Researcher: A tryptophan on a helix stands out at this site on our target, thiol-specific antioxidant protein.

The target sequence is: MINVGEHAPDFVMKDQHDNDVRLSDFQGRKVLLAFYVADWSPVCGPEMTCFKDDMGELKGLGINVLGISVDSIWSHKAWAQQLGIDFPILSDFSREVSRSYGLLRPEGFSERAYLLIDETGKVAWKHVMQKPAEKLDNSEILEAVEKLK

The starting minibinder, 66 residues long, is: GATLRIERLGFLLEERDFNSMEDVRAYVKSQHPDFDFELKASFNHDGDRFYVYVHDGEIKIFIKEN

Predicted structure:
């Protein structure tokens, strides 16, 4: 599993709009990688909009948010359209990225995890959820971002 | 025609071509009678229309009409 202080493995994945999104293009900017289990999975509490609302709030505060799951791009298109998701969600259909981050579970989907990548491409902070229903308050993420200077 | 694609948590379980949407619906009802058939979304991609159904949050059923 990738650790704080390590360089995040680079990647290129398609977002729900068919755009290639490359991590190294964010050099000089902070990036939050939000790994989640699957589209439509009820992992963010009782409301299916919880992921959209939480990540949308962080985006509104100037954080570059990238959602990541092993779902196909077609699943991402449908889910993002239904919920009105306005940040990139990236298709790790090959599971290469989840595997390279050490987040791939034996079942073939990723752990739920947040990784904050600093302006130099290093993992500055991480949180791996211990239960499917665990919810991390955005205040913890924002505190980690504030400590980056 | 039409193409049925079934994924589970990002794994491709089945992909099959049919002559019509009616044939796809009949096949799914026959082979997967317990799937949730409530339409979750539809979208266009590369000139084709996709219909998406989700069962138990894990199984995604895509029907491409072309």
């Amino acid at each position: 599993m990738i650790n704080v202080g390590e360089h995040a493995p680079d990647f290129v994945m398609k977002d729900q709009h068919d755009n290639d999104v490359r991590l190294s293009d964010f050099q000089g900017r902070k990036v939050l990688l939000a790994f989640y289990v699957a589209d439509w999975s009820p992992v963010c509490g009782p409301e299916m909009t919880c992921f959209k609302d939480d990540m949308g709030e962080l985006k509104g505060l100037g954080i570059n948010v990238l959602g990541i799951s092993v779902d196909s791009i077609w699943s991402h298109k449908a889910w993002a359209q239904q919920l009105g998701i306005d940040f990139p969600i990236l298709s790790d259909f090959s599971r290469e990225v989840s595997r390279s981050y050490g987040l791939l579970r034996p079942e073939g989907f990723s752990e739920r995890a947040y990784l904050l990548i600093d302006e130099t491409g290093k993992v500055a902070w991480k949180h791996v959820m211990q239960k499917p229903a665990e919810k991390l308050d955005n205040s913890e993420i924002l505190e980690a971002v504030e400590k980056l200077k | 025609g039409a193409t049925l694609r079934i994924e589970r948590l990002g794994f491709l379980l089945e992909e099959r071509d049919f002559n019509s949407m009616e044939d796809v619906r009949a096949y799914v009802k026959s082979q997967h009678p317990d799937f949730d058939f409530e339409l979750k979304a539809s979208f266009n991609h590369d000139g084709d229309r996709f219909y998406v159904y989700v069962h138990d949050g894990e199984i995604k059923i895509f029907i491409k009409e072309n």

How do they meet?

Modeller: That tryptophan is Trp74, and the binder's sheet lays Arg5, Phe43, His45, Phe50 and Phe62 against it. Elsewhere, a binder loop hydrogen-bonds to target Arg95, while binder Val54 and Lys60 meet target Trp40. All structures and binding effects here are computed estimates, untested by experiment.

Researcher: The first step mutates binder phenylalanine 50 to tyrosine. Which is predicted to bind more tightly, the variant or the start?

Modeller: Neither; they look equivalent. Both rings rest on target Trp74, so the added hydroxyl seems to offer little. Binder Phe43 trades its contact with Trp74 for one with target Gln81. The start remains the running best.

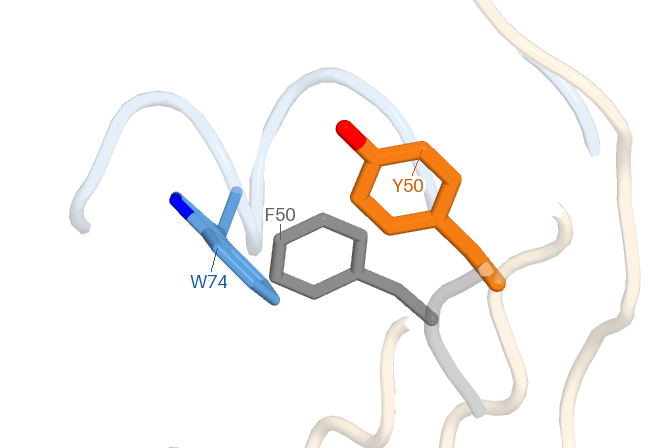
Phenylalanine 50 to tyrosine beside target Trp74, with the old side chain gray, the new one orange and target residues blue. Dashes in these pictures mark polar contacts in a single prediction; a bond that most other predictions lack is treated as absent in the text.

Researcher: How would binding shift with valine 54 to methionine, glycine 57 to serine and lysine 60 to glutamate?

Modeller: It would likely weaken greatly. Binder Lys60 forms a salt bridge with target Asp71 and touches Asp39, so a glutamate could be repelled by both. But the variant has no reliable placement, and the other mutations, both near target Trp40, may share the blame.

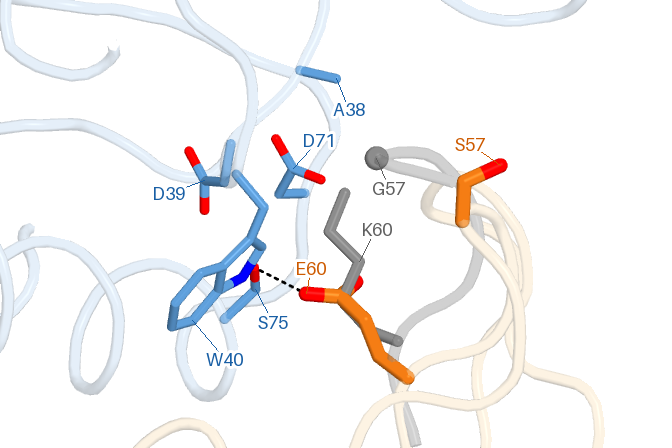
Lysine 60 to glutamate and glycine 57 to serine, with target Asp39, Trp40 and Asp71.

Researcher: Choose a label for glutamate 7 to phenylalanine, phenylalanine 50 to glutamate and lysine 60 to alanine: beneficial, detrimental or neutral.

Modeller: Strongly detrimental, by prediction. The mutations remove the side chains that bond to target Ser72 and Asp71, and replace a ring on target Trp74 with a charge. The resulting pose is uncertain, and their effects can't be separated.

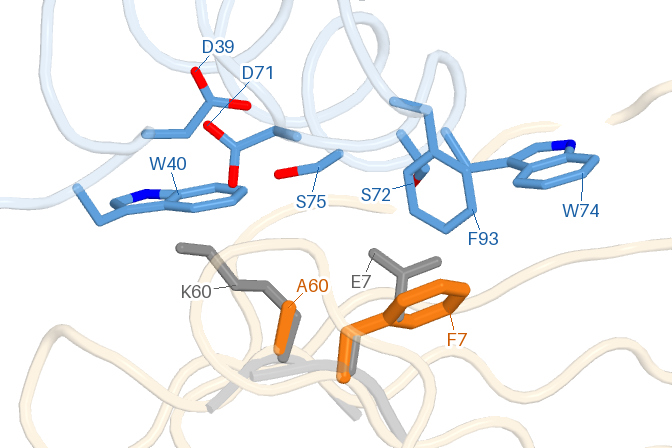
Lysine 60 to alanine and glutamate 7 to phenylalanine, overlaid on the earlier pose near target Asp71, Ser72 and Trp74.

Researcher: Would glycine 10 to alanine be expected to raise or lower binding?

Modeller: Lower it sharply, most likely. Binder Gly10 sits in a loop, its backbone hydrogen-bonded to target Arg95, and with alanine no convincing complex emerges. Glycine allows tight approaches and backbone angles that other residues resist, so even a methyl group may disturb this loop.

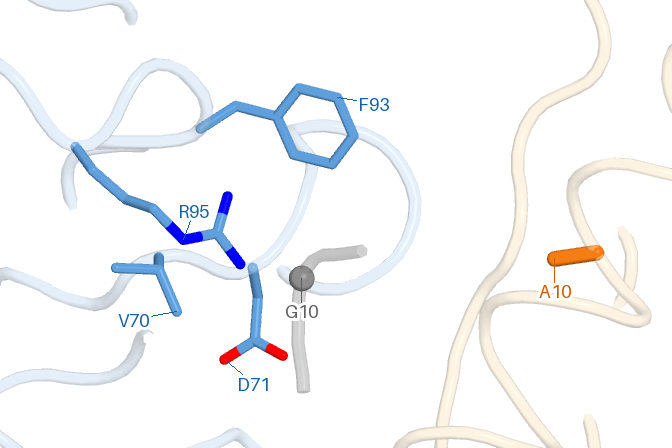
Glycine 10 to alanine, overlaid on the earlier pose near target Phe93 and Arg95.

Researcher: With phenylalanine 11 to alanine, is predicted binding diminished or enhanced?

Modeller: Diminished. The ring, on the binder's second strand, lies against target Arg95 and Gly108. Alanine is probably too small to cover that patch, though where this variant sits is unclear.

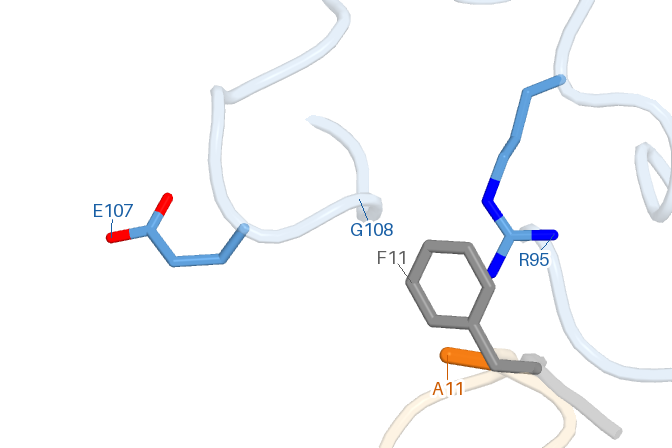
Phenylalanine 11 to alanine, with target Arg95, Glu107 and Gly108.

Researcher: Predict which way glutamate 7 to alanine shifts affinity.

Modeller: Downward; affinity likely drops. Binder Glu7 reaches from the first strand to hydrogen-bond with target Ser72, which alanine's side chain cannot do. That loss is a plausible cause, although the variant can't be placed with confidence.

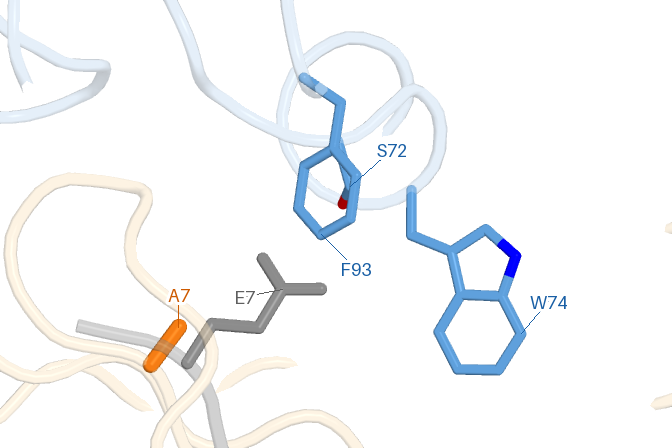
Glutamate 7 to alanine, with target Ser72, Trp74 and Phe93.

Researcher: Compare lysine 60 to valine with the running best, still the start. Which should bind more tightly?

Modeller: The variant, by a wide predicted margin, and it becomes the running best. It gives up the salt bridge to target Asp71 and a hydrogen bond to the backbone of Asp39, and valine only grazes target Trp40 and Ser75. Binder Lys40 now meets target Trp40 and binder His45 meets target Asp18, while binder Leu9 leaves target Phe109.

Those contacts don't readily explain so large a gain. Perhaps valine, branched close to the backbone, steadies the fifth strand, or avoids the cost of stripping water from a lysine.

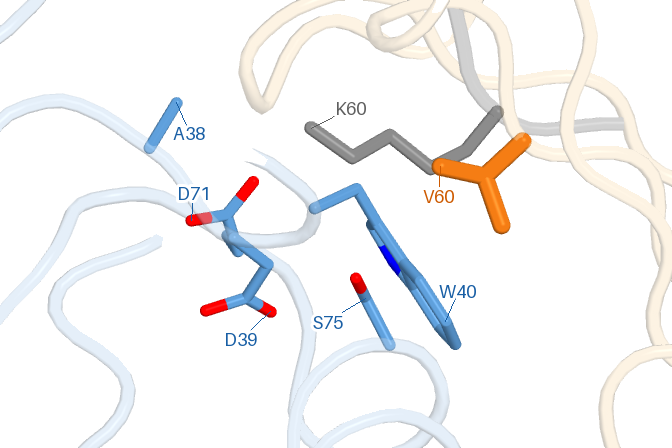
Lysine 60 to valine, with target Asp39, Trp40, Asp71 and Ser75.

Researcher: How would binding shift if that design took on alanine 41 to glycine, isoleucine 59 to valine and lysine 64 to aspartate?

Modeller: It would probably strengthen, and all three carry forward. Binder Ala41 rests on target Ala78, which glycine hardly reaches. Binder Val59 gains contact with target Ser75, while position 64 has no steady partner before or after. Binder Leu9 regains target Phe109, but His45 lets go of target Asp18, and Phe62 of target Trp74 and Ser75. The sheet may settle differently; no single mutation can take the credit.

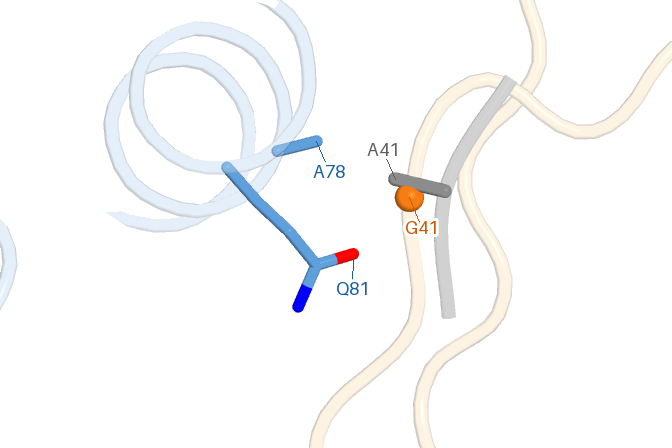
Alanine 41 to glycine, with target Ala78 and Gln81.

Researcher: Is the combination of glutamate 7 to serine, glycine 10 to phenylalanine and lysine 40 to tyrosine beneficial, detrimental or neutral?

Modeller: Predicted to be severely detrimental. The original residues engage target Ser72, Arg95 and Trp40 respectively, and the replacements yield no trustworthy pose. The earlier alanine mutations make positions 7 and 10 suspects, without clearing the tyrosine.

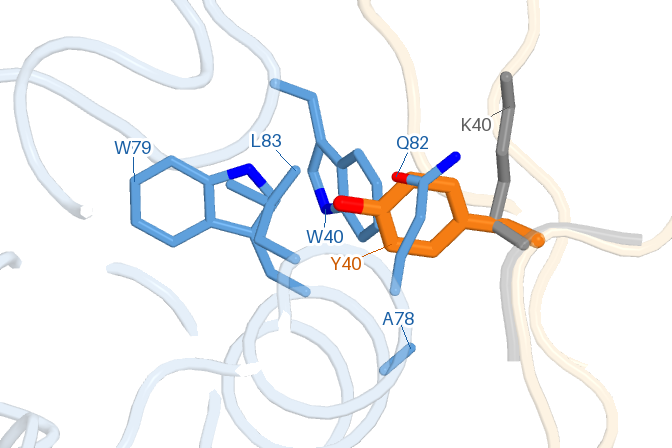
Lysine 40 to tyrosine, overlaid on the earlier pose near target Trp40, Trp79 and Gln82.

Researcher: Relative to the running best, should glutamate 7 to arginine raise or lower binding?

Modeller: Lower it a great deal, most likely. Target Ser72's partner becomes longer and oppositely charged, and the binder's placement becomes doubtful. Since alanine also loses ground, I infer that this spot favors a hydrogen-bond acceptor.

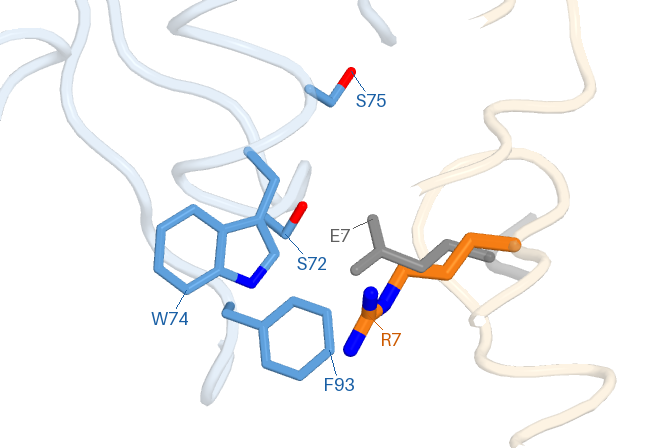
Glutamate 7 to arginine, overlaid on the earlier pose near target Ser72, Trp74 and Phe93.

Researcher: Does isoleucine 61 to tyrosine enhance or diminish modelled binding?

Modeller: It diminishes it in the prediction. Both residues reach target Trp74 from the fifth strand. Tyrosine adds hydrogen bonds to target Ser72 and the backbone of Ser75, but binder Val59 loses touch with Ser75. The larger ring may displace the strand, at a cost the new bonds don't repay.

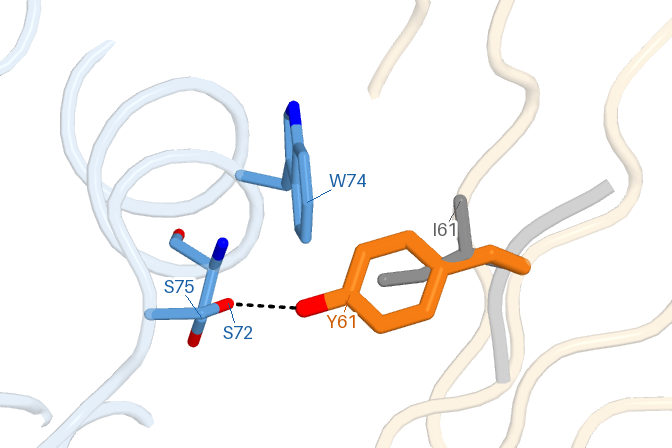
Isoleucine 61 to tyrosine, with target Ser72, Trp74 and Ser75.

Researcher: Predict the direction for affinity with arginine 5 to leucine, glutamate 7 to isoleucine and phenylalanine 11 to leucine.

Modeller: Downward; it likely drops steeply. Binder Leu5 keeps arginine's contact with target Trp74 and Ile7 joins it, but the bond to target Ser72 is gone. Binder Leu11 holds target Arg95 without reaching Gly108, and binder Val59 moves from target Ser75 to Trp40. Extra nonpolar contact apparently fails to cover the losses.

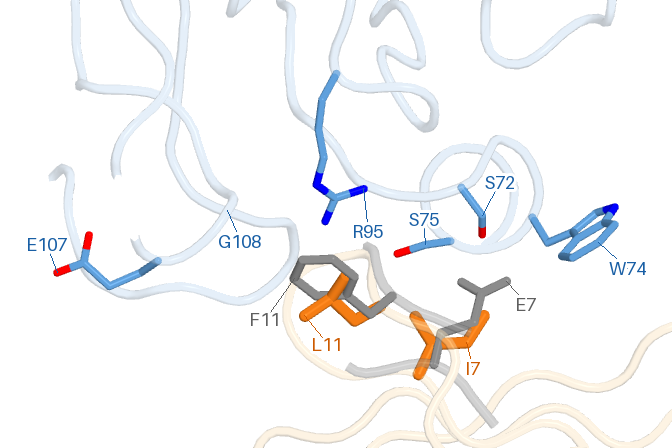
Phenylalanine 11 to leucine and glutamate 7 to isoleucine, with target Ser72, Trp74, Arg95 and Gly108.

Researcher: Take arginine 5 to leucine, phenylalanine 11 to tyrosine and glutamate 38 to serine. Which is expected to bind more tightly, this or the running best?

Modeller: Neither; they look alike, so the running best stays. Binder Tyr11 covers target Arg95 and Gly108 as phenylalanine does, suggesting that an aromatic ring is what counts. Binder Leu5 only brushes target Trp74, and loop position 38 makes no lasting contact either way.

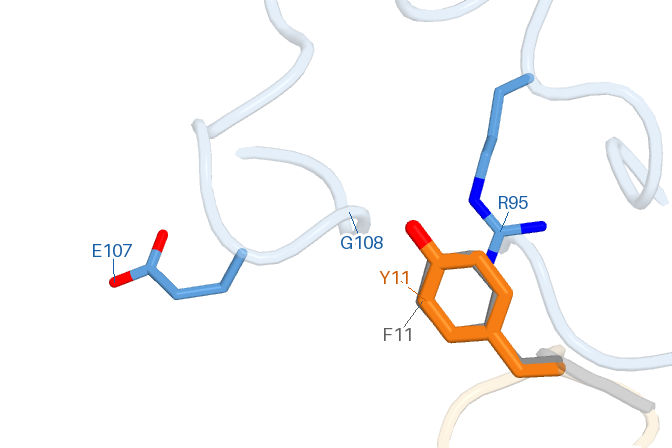
Phenylalanine 11 to tyrosine, with target Arg95, Glu107 and Gly108.

Researcher: How would binding shift with glycine 41 to glutamine?

Modeller: It would likely weaken greatly. Where glycine scarcely meets the target, glutamine presses on target Ala78, Gln81 and Gln82 and hydrogen-bonds to both glutamines. Those gains don't explain the result. With alanine and glycine both accommodated, the third strand may need a small residue here to lie close to the helix.

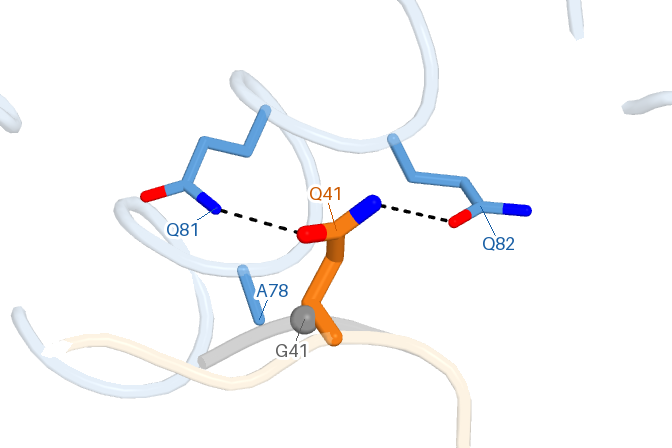
Glycine 41 to glutamine, with target Ala78, Gln81 and Gln82.

Researcher: Label lysine 40 to histidine: beneficial, detrimental or neutral.

Modeller: Neutral, as predicted, so lysine stays. Histidine keeps the contact with target Trp40 and adds one with Gln82. Either lysine's long chain or histidine's ring seems able to lie against that tryptophan.

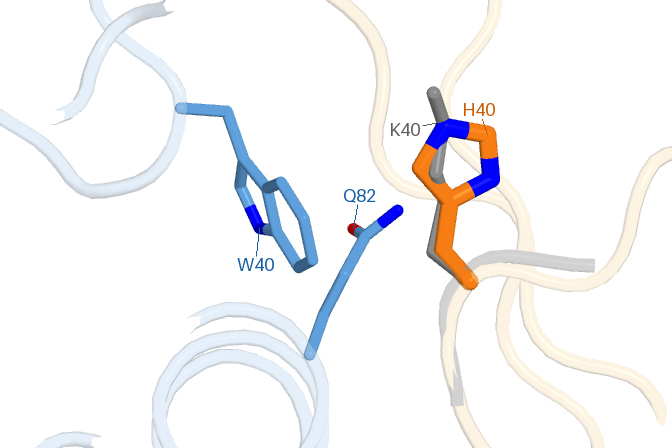
Lysine 40 to histidine, with target Trp40 and Gln82.

Researcher: Would glycine 10 to tyrosine, leucine 12 to valine and phenylalanine 43 to valine raise or lower binding?

Modeller: Lower it sharply, most likely. In the running best, Gly10 bonds to target Arg95, Leu12 skims target Phe93, and Phe43 spans target Trp74, Lys77 and Ala78. The variant has no dependable pose; crowding the loop and removing the broad ring could both contribute.

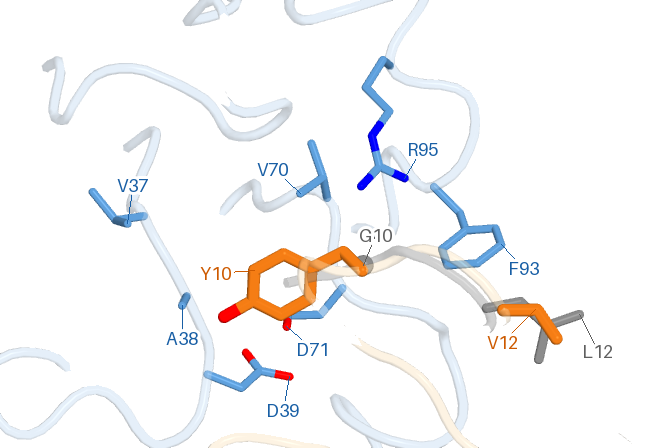
Glycine 10 to tyrosine and leucine 12 to valine, overlaid on the earlier pose near target Val70, Phe93 and Arg95.

Researcher: Is predicted binding diminished or enhanced by serine 42 to leucine, histidine 45 to methionine and phenylalanine 50 to methionine?

Modeller: Greatly diminished. Binder position 42 loses its backbone hydrogen bond to target Gln81, though binder Phe43 now touches that residue. Both methionines still reach target Trp74, but binder Arg5 no longer does. Leucine has the same backbone groups as serine, so the lost bond suggests a shifted strand. Flexible chains may also hold the tryptophan less well than rings.

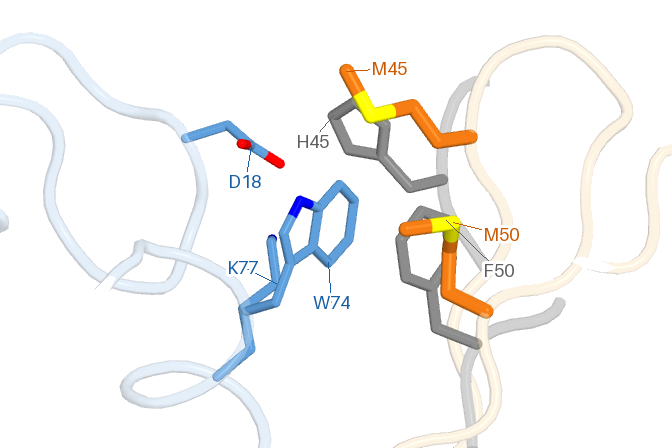
Histidine 45 to methionine and phenylalanine 50 to methionine, with target Asp18, Trp74 and Lys77.

Researcher: Which design comes out best overall?

Modeller: The one combining lysine 60 to valine, alanine 41 to glycine, isoleucine 59 to valine and lysine 64 to aspartate. It is predicted to bind far better than the start, with a confidently modelled interface.

Its sequence is: GATLRIERLGFLLEERDFNSMEDVRAYVKSQHPDFDFELKGSFNHDGDRFYVYVHDGEVVIFIDEN

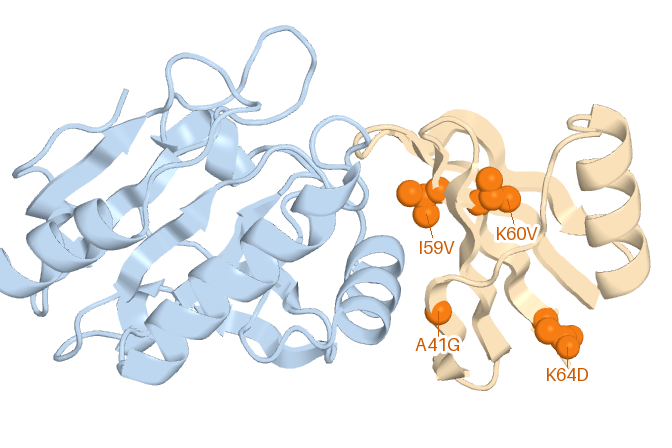
The final complex, with the target pale blue, the binder pale orange and side chains that differ from the start as orange spheres.

Researcher: What does this target want from a binder?

Modeller: The predictions favor a sheet that surrounds target Trp74, here with Arg5, Phe43, His45, Phe50 and Ile61; tyrosine serves equally at 50. Binder Val52 and Val59 extend the packing to target Ala78 and Ser75, while Val54 and a lysine or histidine at 40 cover target Trp40.

They also favor glutamate at binder position 7 for target Ser72, glycine at 10 and an aromatic ring at 11 for target Arg95, and a backbone at 42 placed to bond with target Gln81. Position 41 does best small, and at 60 valine beats lysine despite the lost salt bridge.

They argue against any side chain at 10, bulk at 41, tyrosine at 61, and giving up the glutamate at 7 or the ring at 11. Extra hydrogen bonds alone don't ensure better predicted binding; the fit of the whole sheet appears to matter more.